# Swapping residues in a nanobody against a bacterial thioesterase

The target is a bacterial thioesterase, or possibly one domain of it.

Target sequence: MNSSPTTMPFQAYEAVVSDDWIDLNDHLNARYYGDLIYQAHELLSVRLGFDQAYVDATQHSKVVAESHLRYEREIRRGARIGVRSWLLAVDDKRLHFAHELLDLTGGFRAAFAEQLDLHVDLTARRVAPMPVALRDRLAALAETGRVAAGAAALPVGGAVRGVTI

Starting nanobody, numbered sequentially along the chain: QVQLVETGGGLVQAGGSLRLSCVASGGISSFKSMGWFRQAPGKERDFVAGIFLKLGITYYQDSVKGRFTISRDNAKNTVYLQMNSLKPEDTAVYYCKAADGPLTSGFGSRDVWGRGTLVTVSS

The two are predicted to dock like this:
Amino acid sequence: MNSSPTTMPFQAYEAVVSDDWIDLNDHLNARYYGDLIYQAHELLSVRLGFDQAYVDATQHSKVVAESHLRYEREIRRGARIGVRSWLLAVDDKRLHFAHELLDLTGGFRAAFAEQLDLHVDLTARRVAPMPVALRDRLAALAETGRVAAGAAALPVGGAVRGVTI
Amino acid sequence: QVQLVETGGGLVQAGGSLRLSCVASGGISSFKSMGWFRQAPGKERDFVAGIFLKLGITYYQDSVKGRFTISRDNAKNTVYLQMNSLKPEDTAVYYCKAADGPLTSGFGSRDVWGRGTLVTVSS
């Protein structure tokens, strides 16, 4: 595997809103906003190293502990959409993320999310610290994520608990 | 009880193509996600491609973007990996995985792996 350095914001994917996702008001059903953001979160998680190889080697993983989703604007049938993601902060056990769901056709942000994940020991079924090398690499990436989030004027802060920057 | 069986592996020259299939006995409706992983000799098992079953959104490891395509056929309970422009570094055992949660999580007691199929790409 050869990977470029992860840059912030991480551009997870683009898609076109499927007719199957539309509600009675001819807009993207609000139930799918979280699903679209979840898919981006999974993609970033794999990019950060939280994949099956990590689980096989360590019996550790990460889980969502808190999330906050703000629905800002409706997305119309047929819109092209994308998700941008930031890693904002990491300590020995916690990871703080932000996500934007974008309407690329209309040129606006449709939703904003903050998310707190916890690093866990799957055998003990409890929160556990990351290996130091991983924590340090992710903390360095999070510094670039905070700079990028500031440049994008993201409304980050206070929506989820547990991470001190 | 779901079992995953991969087929379509084999020997191919660099630049060639293969199509892998993963048939899920017992259906795929109980899973939230499916994907392909690979393990090269002497290497750790590595993510290749995934599909979020609810919305059908696909995603790929950077090294295979533009060359590999994951897809599914619901009527056949089958997920495919179309592999084009193959390189010697794509040589690996390819594993199908199905999970009732995120592929990056080890928490699903119902996570299922296939037995794997060998792909060898000669130079």

All structures and binding effects here are computed predictions, and none is an experimental measurement.

## Trial 1: p.Gly101Phe and p.Pro102Leu

In the binder's CDR3 loop, Gly101 has no steady contact, while Pro102 rests against target Glu42. The pair is predicted to bind more tightly than the starting design and becomes the running best.

Phe101 packs against target Tyr38, and Leu102 makes a backbone hydrogen bond to Glu42. The pose shifts, bringing binder framework residues Glu44 and Arg45 to target Asp56 but breaking the salt bridge from binder Lys54 to target Asp35. Added aromatic packing and a backbone NH, which proline lacks, could both help.

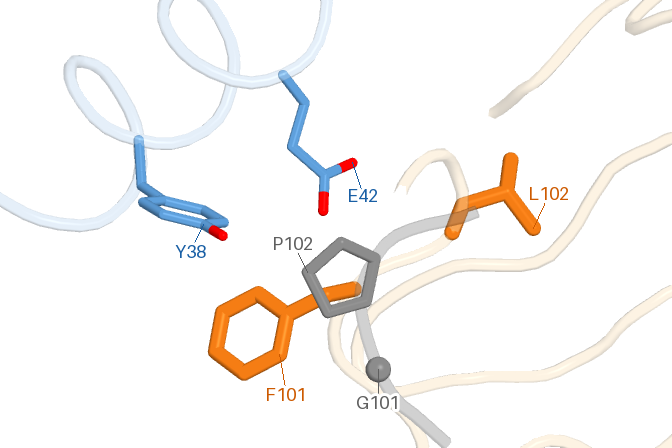
The p.Gly101Phe and p.Pro102Leu swaps near target Tyr38 and Glu42, with old side chains gray, new ones orange and target residues blue. These views use one predicted model apiece and draw its polar contacts as dashes; the discussion ignores those that don't recur across predictions.

## Trial 2: p.Leu102His

Binder Leu102 hydrogen-bonds to target Glu42 through the backbone. Histidine here is far inferior by the score, so leucine stays.

His102 packs against and hydrogen-bonds to both target Tyr38 and Glu42, and the Lys54 salt bridge returns. However, binder Glu44 and Arg45 lose their contacts with target Asp56, which may outweigh the local gains.

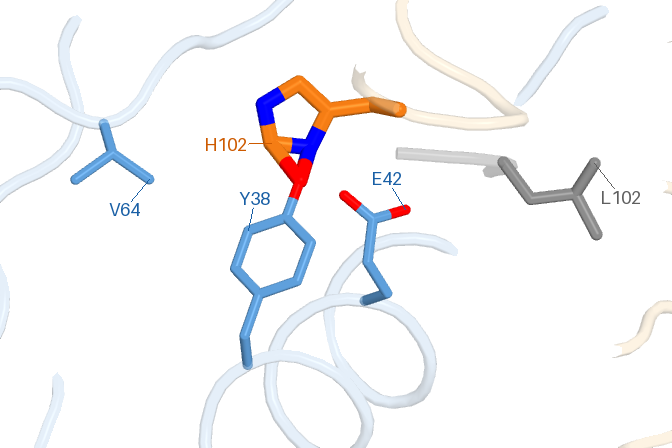
The p.Leu102His swap with target Tyr38, Glu42 and Val64.

## Trial 3: p.Lys32Asn and p.Phe107Gly

Binder Lys32, in CDR1, forms a salt bridge with target Asp35, and Phe107, in CDR3, lies against target Val120, Leu122, Arg125 and Arg126. The variant is predicted to bind much more weakly and is dropped.

No reliable pose emerges. A charge and a large hydrophobic ring disappear together, so either loss could be responsible.

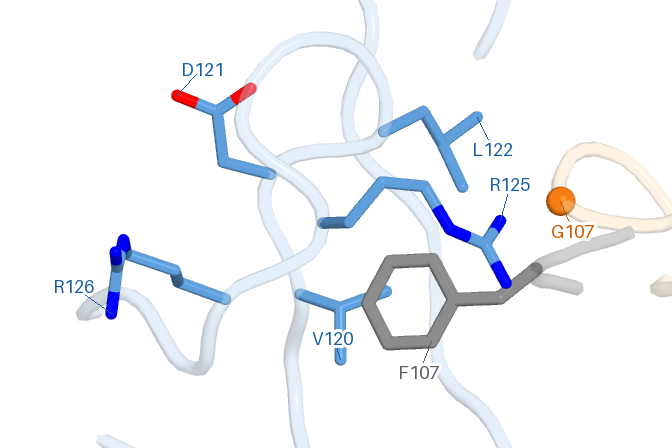
The p.Phe107Gly swap with target Val120, Leu122, Arg125 and Arg126.

## Trial 4: p.Leu103Glu

Leu103, in the binder's CDR3, packs against target Glu42 and Val46 and makes a backbone hydrogen bond to Glu42. The swap is predicted to be strongly deleterious and is not kept.

The model cannot place this binder with confidence. Glutamate would put a negative charge beside Glu42 and remove a nonpolar partner for Val46, both plausible penalties.

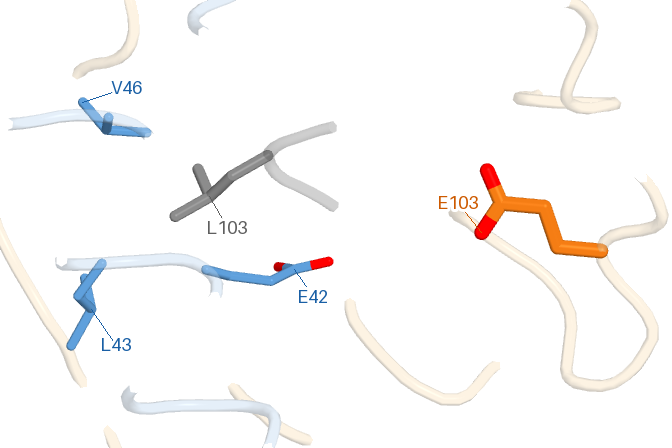
The p.Leu103Glu swap overlaid on the earlier pose, with target Glu42, Leu43 and Val46.

## Trial 5: p.Phe107Glu

Binder Phe107 covers target Val120, Leu122, Arg125 and Arg126. With glutamate, the design is predicted to bind far worse, and phenylalanine remains.

The pose becomes uncertain. Although the two arginines might seem to invite an acid, the valine, leucine and arginine stems probably offer a surface better suited to a nonpolar ring.

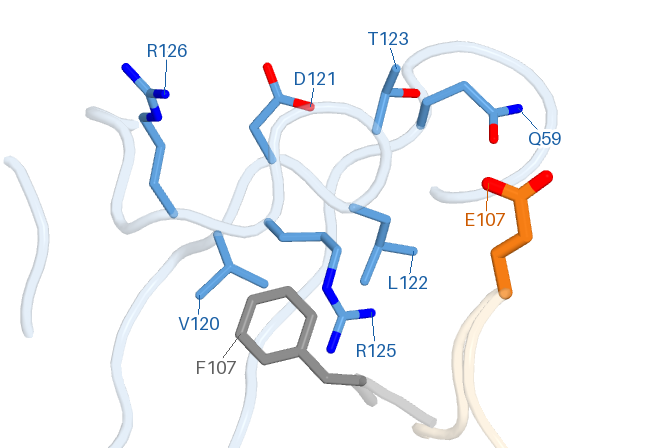
The p.Phe107Glu swap overlaid on the earlier pose, with target Val120, Leu122, Arg125 and Arg126.

## Trial 6: p.Phe52Tyr and p.Leu55Ala

In the binder's CDR2, Phe52 leans on target Asp35, and Leu55 sits against target Trp21, Tyr32 and Leu36. By the score this pair is far inferior, and it is discarded.

There is no dependable pose to inspect. Alanine would leave much of that hydrophobic patch uncovered, although the added hydroxyl at 52 may also contribute.

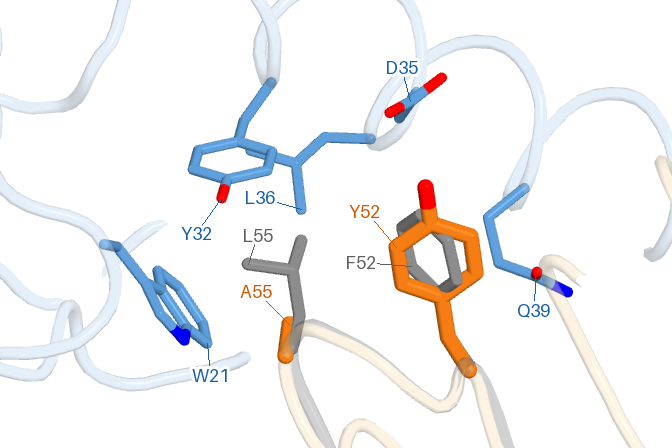
The p.Phe52Tyr and p.Leu55Ala swaps overlaid on the earlier pose, with target Trp21, Tyr32, Asp35, Leu36 and Gln39.

## Trial 7: p.Gly106Pro and p.Phe107Ile

Binder Gly106 only grazes target Val63 and Leu122, while Phe107 occupies the patch around Val120 and Leu122. Predicted binding is much weaker, leaving the running best unchanged.

The complex is not confidently modelled. Proline may restrict the loop's backbone, or branched isoleucine may fit less well than a flat ring.

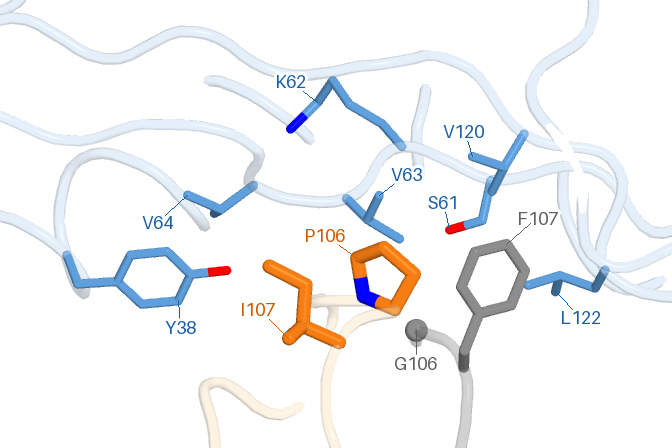
The p.Gly106Pro and p.Phe107Ile swaps overlaid on the earlier pose, with target Val63, Val120 and Leu122.

## Trial 8: p.Thr104Tyr

Thr104, in the binder's CDR3, lightly brushes target Tyr38, Glu42, Ser45, Phe50 and Lys62. Tyrosine is predicted to be highly deleterious and is rejected.

No convincing pose results. Light contact with so many neighbours may indicate a confined space that cannot take a rigid ring.

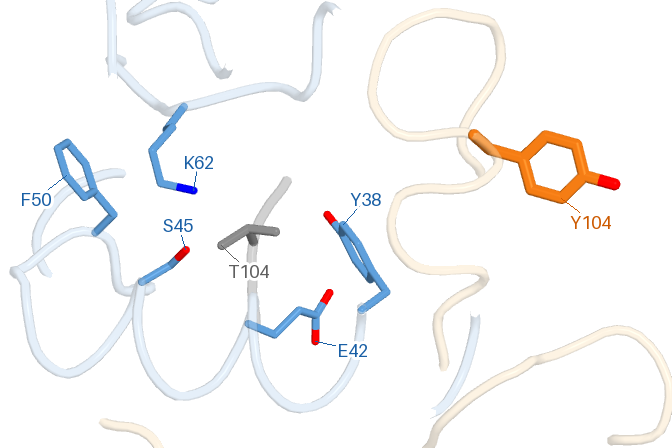
The p.Thr104Tyr swap overlaid on the earlier pose, with target Tyr38, Glu42, Ser45, Phe50 and Lys62.

## Trial 9: p.Ser33Thr

Binder Ser33, in CDR1, makes only a glancing contact with target Gln39. The swap is predicted to be about neutral, and the running best keeps serine.

Thr33 has no steady target contact, suggesting that this small change falls where little is at stake.

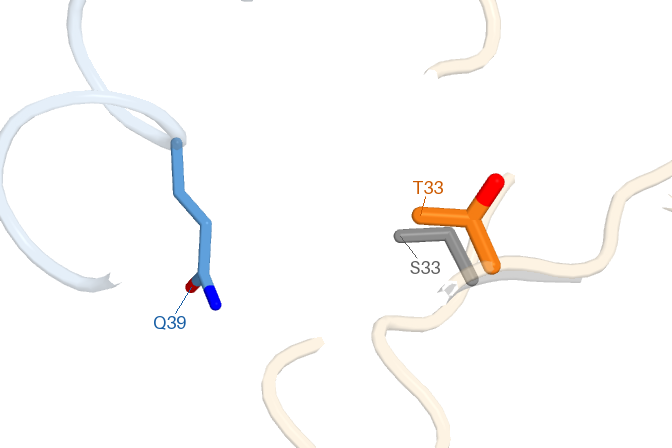
The p.Ser33Thr swap with target Gln39.

## Trial 10: p.Phe101Gly

This swap restores the starting glycine where binder Phe101 packs against target Tyr38. The reverted design is predicted to bind far more weakly, so Phe101 stays.

The model no longer settles on a pose. With Leu102 present, the ring evidently matters, probably by anchoring CDR3 on Tyr38.

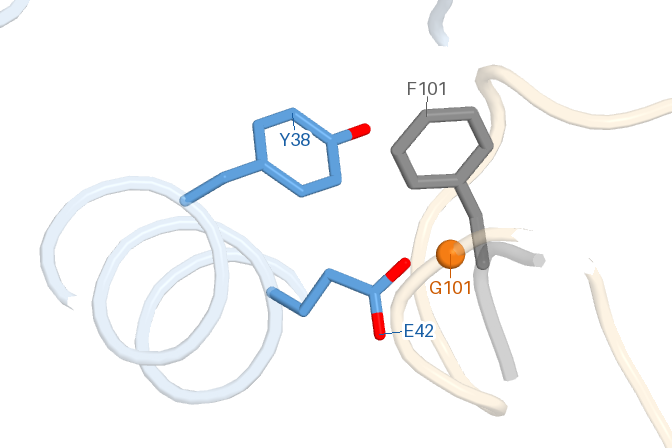
The p.Phe101Gly swap overlaid on the earlier pose, with target Tyr38 and Glu42.

## Trial 11: p.Leu103Asn

Binder Leu103 touches target Glu42 and Val46. Asparagine is predicted to bind worse and is not carried forward.

Asn103 retains both contacts and the backbone hydrogen bond, and binder Phe52 gains packing against target Gln39, so the contacts alone do not explain the decline. Taken with the glutamate result, it suggests that this site prefers a nonpolar side chain.

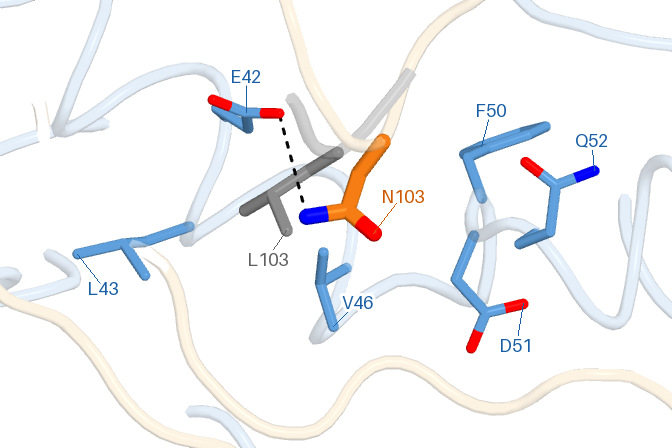
The p.Leu103Asn swap with target Glu42, Leu43 and Val46.

## Trial 12: p.Phe52Asn

Binder Phe52 rests its ring against target Asp35. The asparagine variant is predicted to bind much more tightly and becomes the running best.

Asn52 hydrogen-bonds to target Gln39. Binder Lys54 regains its salt bridge with Asp35 and Leu55 now packs there too, although Leu102 loses its backbone bond to target Glu42. A small amide probably suits this polar spot and lets its CDR2 neighbours settle against the helix.

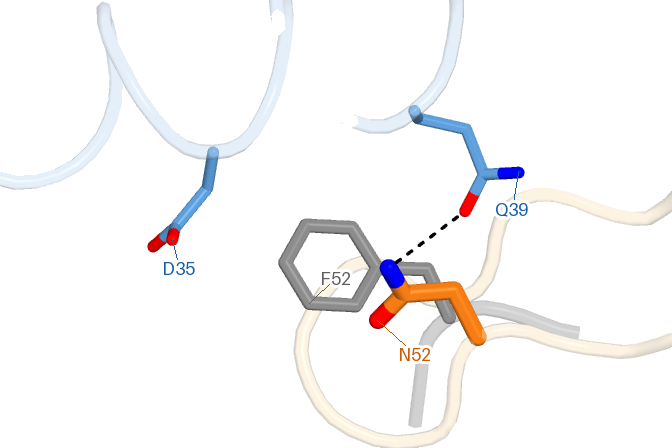
The p.Phe52Asn swap with target Asp35 and Gln39.

## Trial 13: p.Ile57Gly and p.Phe107Tyr

Binder Ile57, in CDR2, packs against target Tyr13 and Ala15, while Phe107 now contacts target Val120, Leu122 and Arg125. Together the swaps are predicted to be severely deleterious, and neither is kept.

No trustworthy pose is found. Glycine would remove the packing on the Tyr13 strand, but its effect cannot be separated from that of the new hydroxyl at 107.

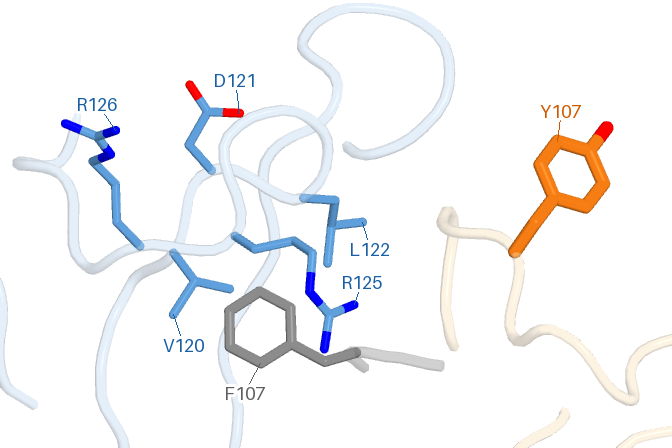
The p.Phe107Tyr swap overlaid on the earlier pose, with target Val120, Leu122 and Arg125.

## Trial 14: p.Thr104Gly and p.Phe107Ala

In the running best, binder Thr104 hydrogen-bonds to target Glu42 through both backbone and side chain, and Phe107 lies on the Leu122 patch. The smaller pair is inferior by the score and is set aside.

Gly104 makes a backbone hydrogen bond to target Ser61, while Ala107 pairs with the backbone of target Lys62 and touches Val63. These new bonds apparently fail to repay the lost ring packing and the loosened framework contacts with target Ala53 and Asp56.

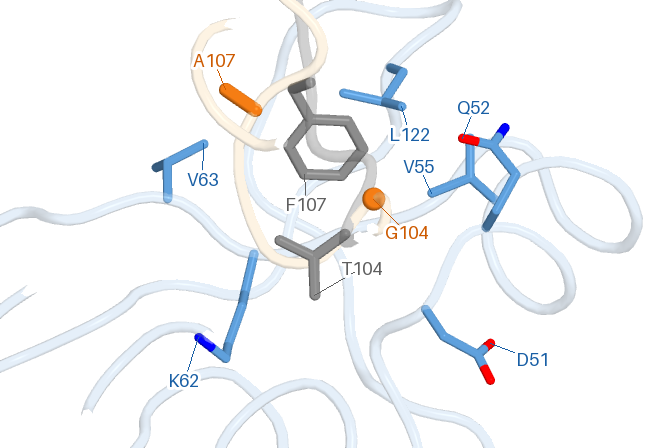
The p.Thr104Gly and p.Phe107Ala swaps with target Gln52, Lys62, Val63 and Leu122, the old binder overlaid on the new pose.

## Trial 15: p.Gly108Trp

Gly108, in the binder's CDR3, just reaches target Arg125. With tryptophan the design is predicted to bind more weakly, so glycine is retained.

Trp108 merely skims target Val64, and binder Phe101 loses contact with target Glu42. The bulk seems to disturb the loop while adding little packing.

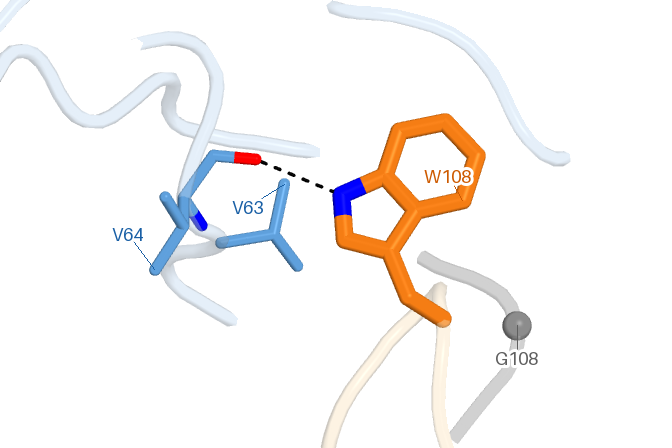
The p.Gly108Trp swap with target Val63 and Val64, the old binder overlaid on the new pose.

## Trial 16: p.Thr104Arg and p.Phe107Tyr

Binder Thr104 hydrogen-bonds to target Glu42, and Phe107 packs against target Val120, Leu122 and Arg125. This combination is predicted to bind much worse and is dropped.

Arg104 forms a salt bridge with Glu42 and several hydrogen bonds, but approaches the positive charge of target Lys62. Tyr107 keeps the old ring's partners and adds target Val63. Meanwhile, binder Phe37 and Glu44 lose packing against target Gln52, Ala53 and Asp56. Repulsion and framework displacement are plausible causes, though neither swap is isolated.

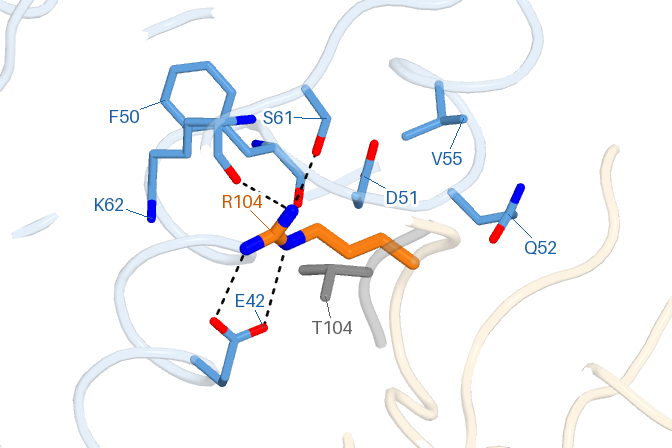
The p.Thr104Arg swap with target Glu42, Phe50, Ser61 and Lys62, the old binder overlaid on the new pose.

## Trial 17: p.Leu55Pro and p.Gly106Ala

Binder Leu55 nestles against target Trp21, Asp35 and Leu36, whereas Gly106 hardly meets target Val63 and Leu122. The variant is far inferior by the score, and the running best stands.

Its placement on the target is uncertain. Proline could distort CDR2 and sacrifice hydrophobic contact, or CDR3 may need glycine's flexibility at 106.

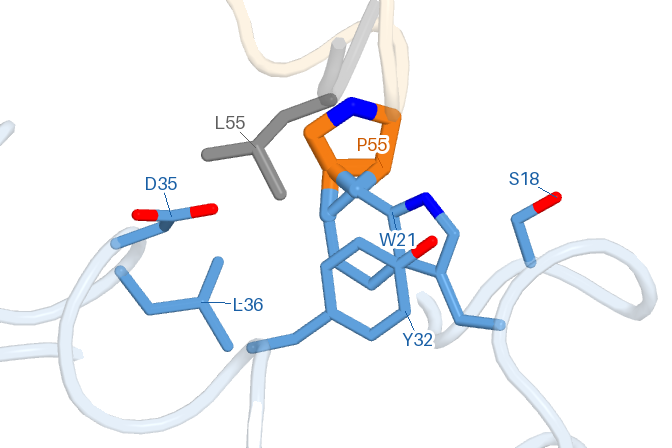
The p.Leu55Pro swap with target Trp21, Tyr32, Asp35 and Leu36.

## Trial 18: p.Leu55Ile and p.Ser105Val

Binder Leu55 contacts target Trp21, Asp35 and Leu36, and Ser105, in CDR3, makes a backbone hydrogen bond to target Ser61. The pair is predicted to bind far more weakly and is not adopted.

Ile55 keeps Trp21 and Leu36 but trades Asp35 for target Gln39. Val105 packs against target Lys62, without the Ser61 bond. Binder Lys32 replaces Lys54 in the salt bridge to Asp35. Both new side chains branch close to the backbone, and either might unsettle its loop.

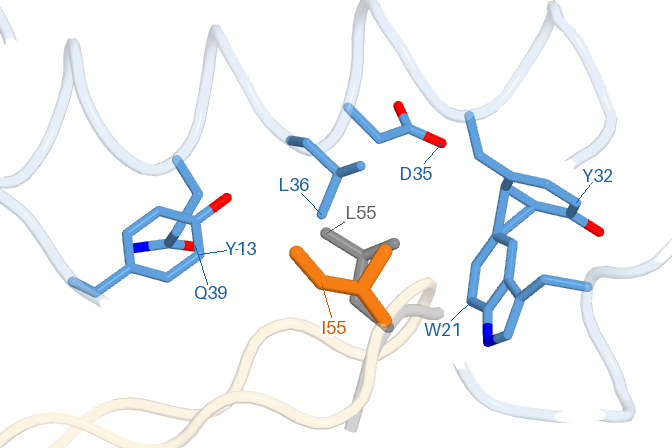
The p.Leu55Ile swap with target Trp21, Tyr32, Asp35, Leu36 and Gln39.

## The best design and what the target favors

The best design comes from trial 12 and carries p.Phe52Asn, p.Gly101Phe and p.Pro102Leu. It is predicted to bind far better than the start, with a confidently modelled interface.

Final sequence: QVQLVETGGGLVQAGGSLRLSCVASGGISSFKSMGWFRQAPGKERDFVAGINLKLGITYYQDSVKGRFTISRDNAKNTVYLQMNSLKPEDTAVYYCKAADFLLTSGFGSRDVWGRGTLVTVSS

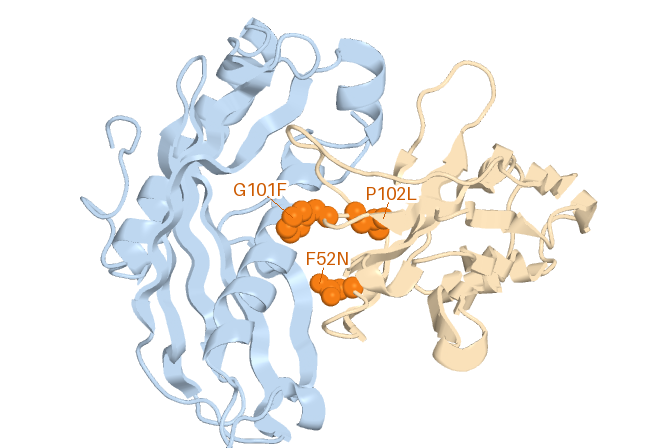
The final complex, with the target pale blue, the binder pale orange and side chains that differ from the start shown as orange spheres.

In CDR2, the predictions favor a small polar residue at binder position 52 to meet target Gln39, with Lys54 paired to target Asp35. Binder Leu55 covers target Trp21 and Leu36, and Ile57 covers Tyr13 and Ala15. Both seem worth keeping hydrophobic, though they are only tested in paired swaps.

In CDR3, the predictions favor a ring at binder 101 against target Tyr38, leucine over histidine at 102, and a nonpolar residue at 103 against target Leu43 and Val46. Compact Thr104 supplies hydrogen bonds to target Glu42, and Phe107 suits target Val120, Leu122 and Arg125.

The binder's framework contributes too: Phe37, Glu44, Arg45 and Trp113 meet the target helix from Gln52 to Ala57, and Asp62 pairs with target Arg47.

The predictions argue against acids at binder 103 or 107, large rings at 104 or 108, and added local bonds that come at the expense of those framework contacts.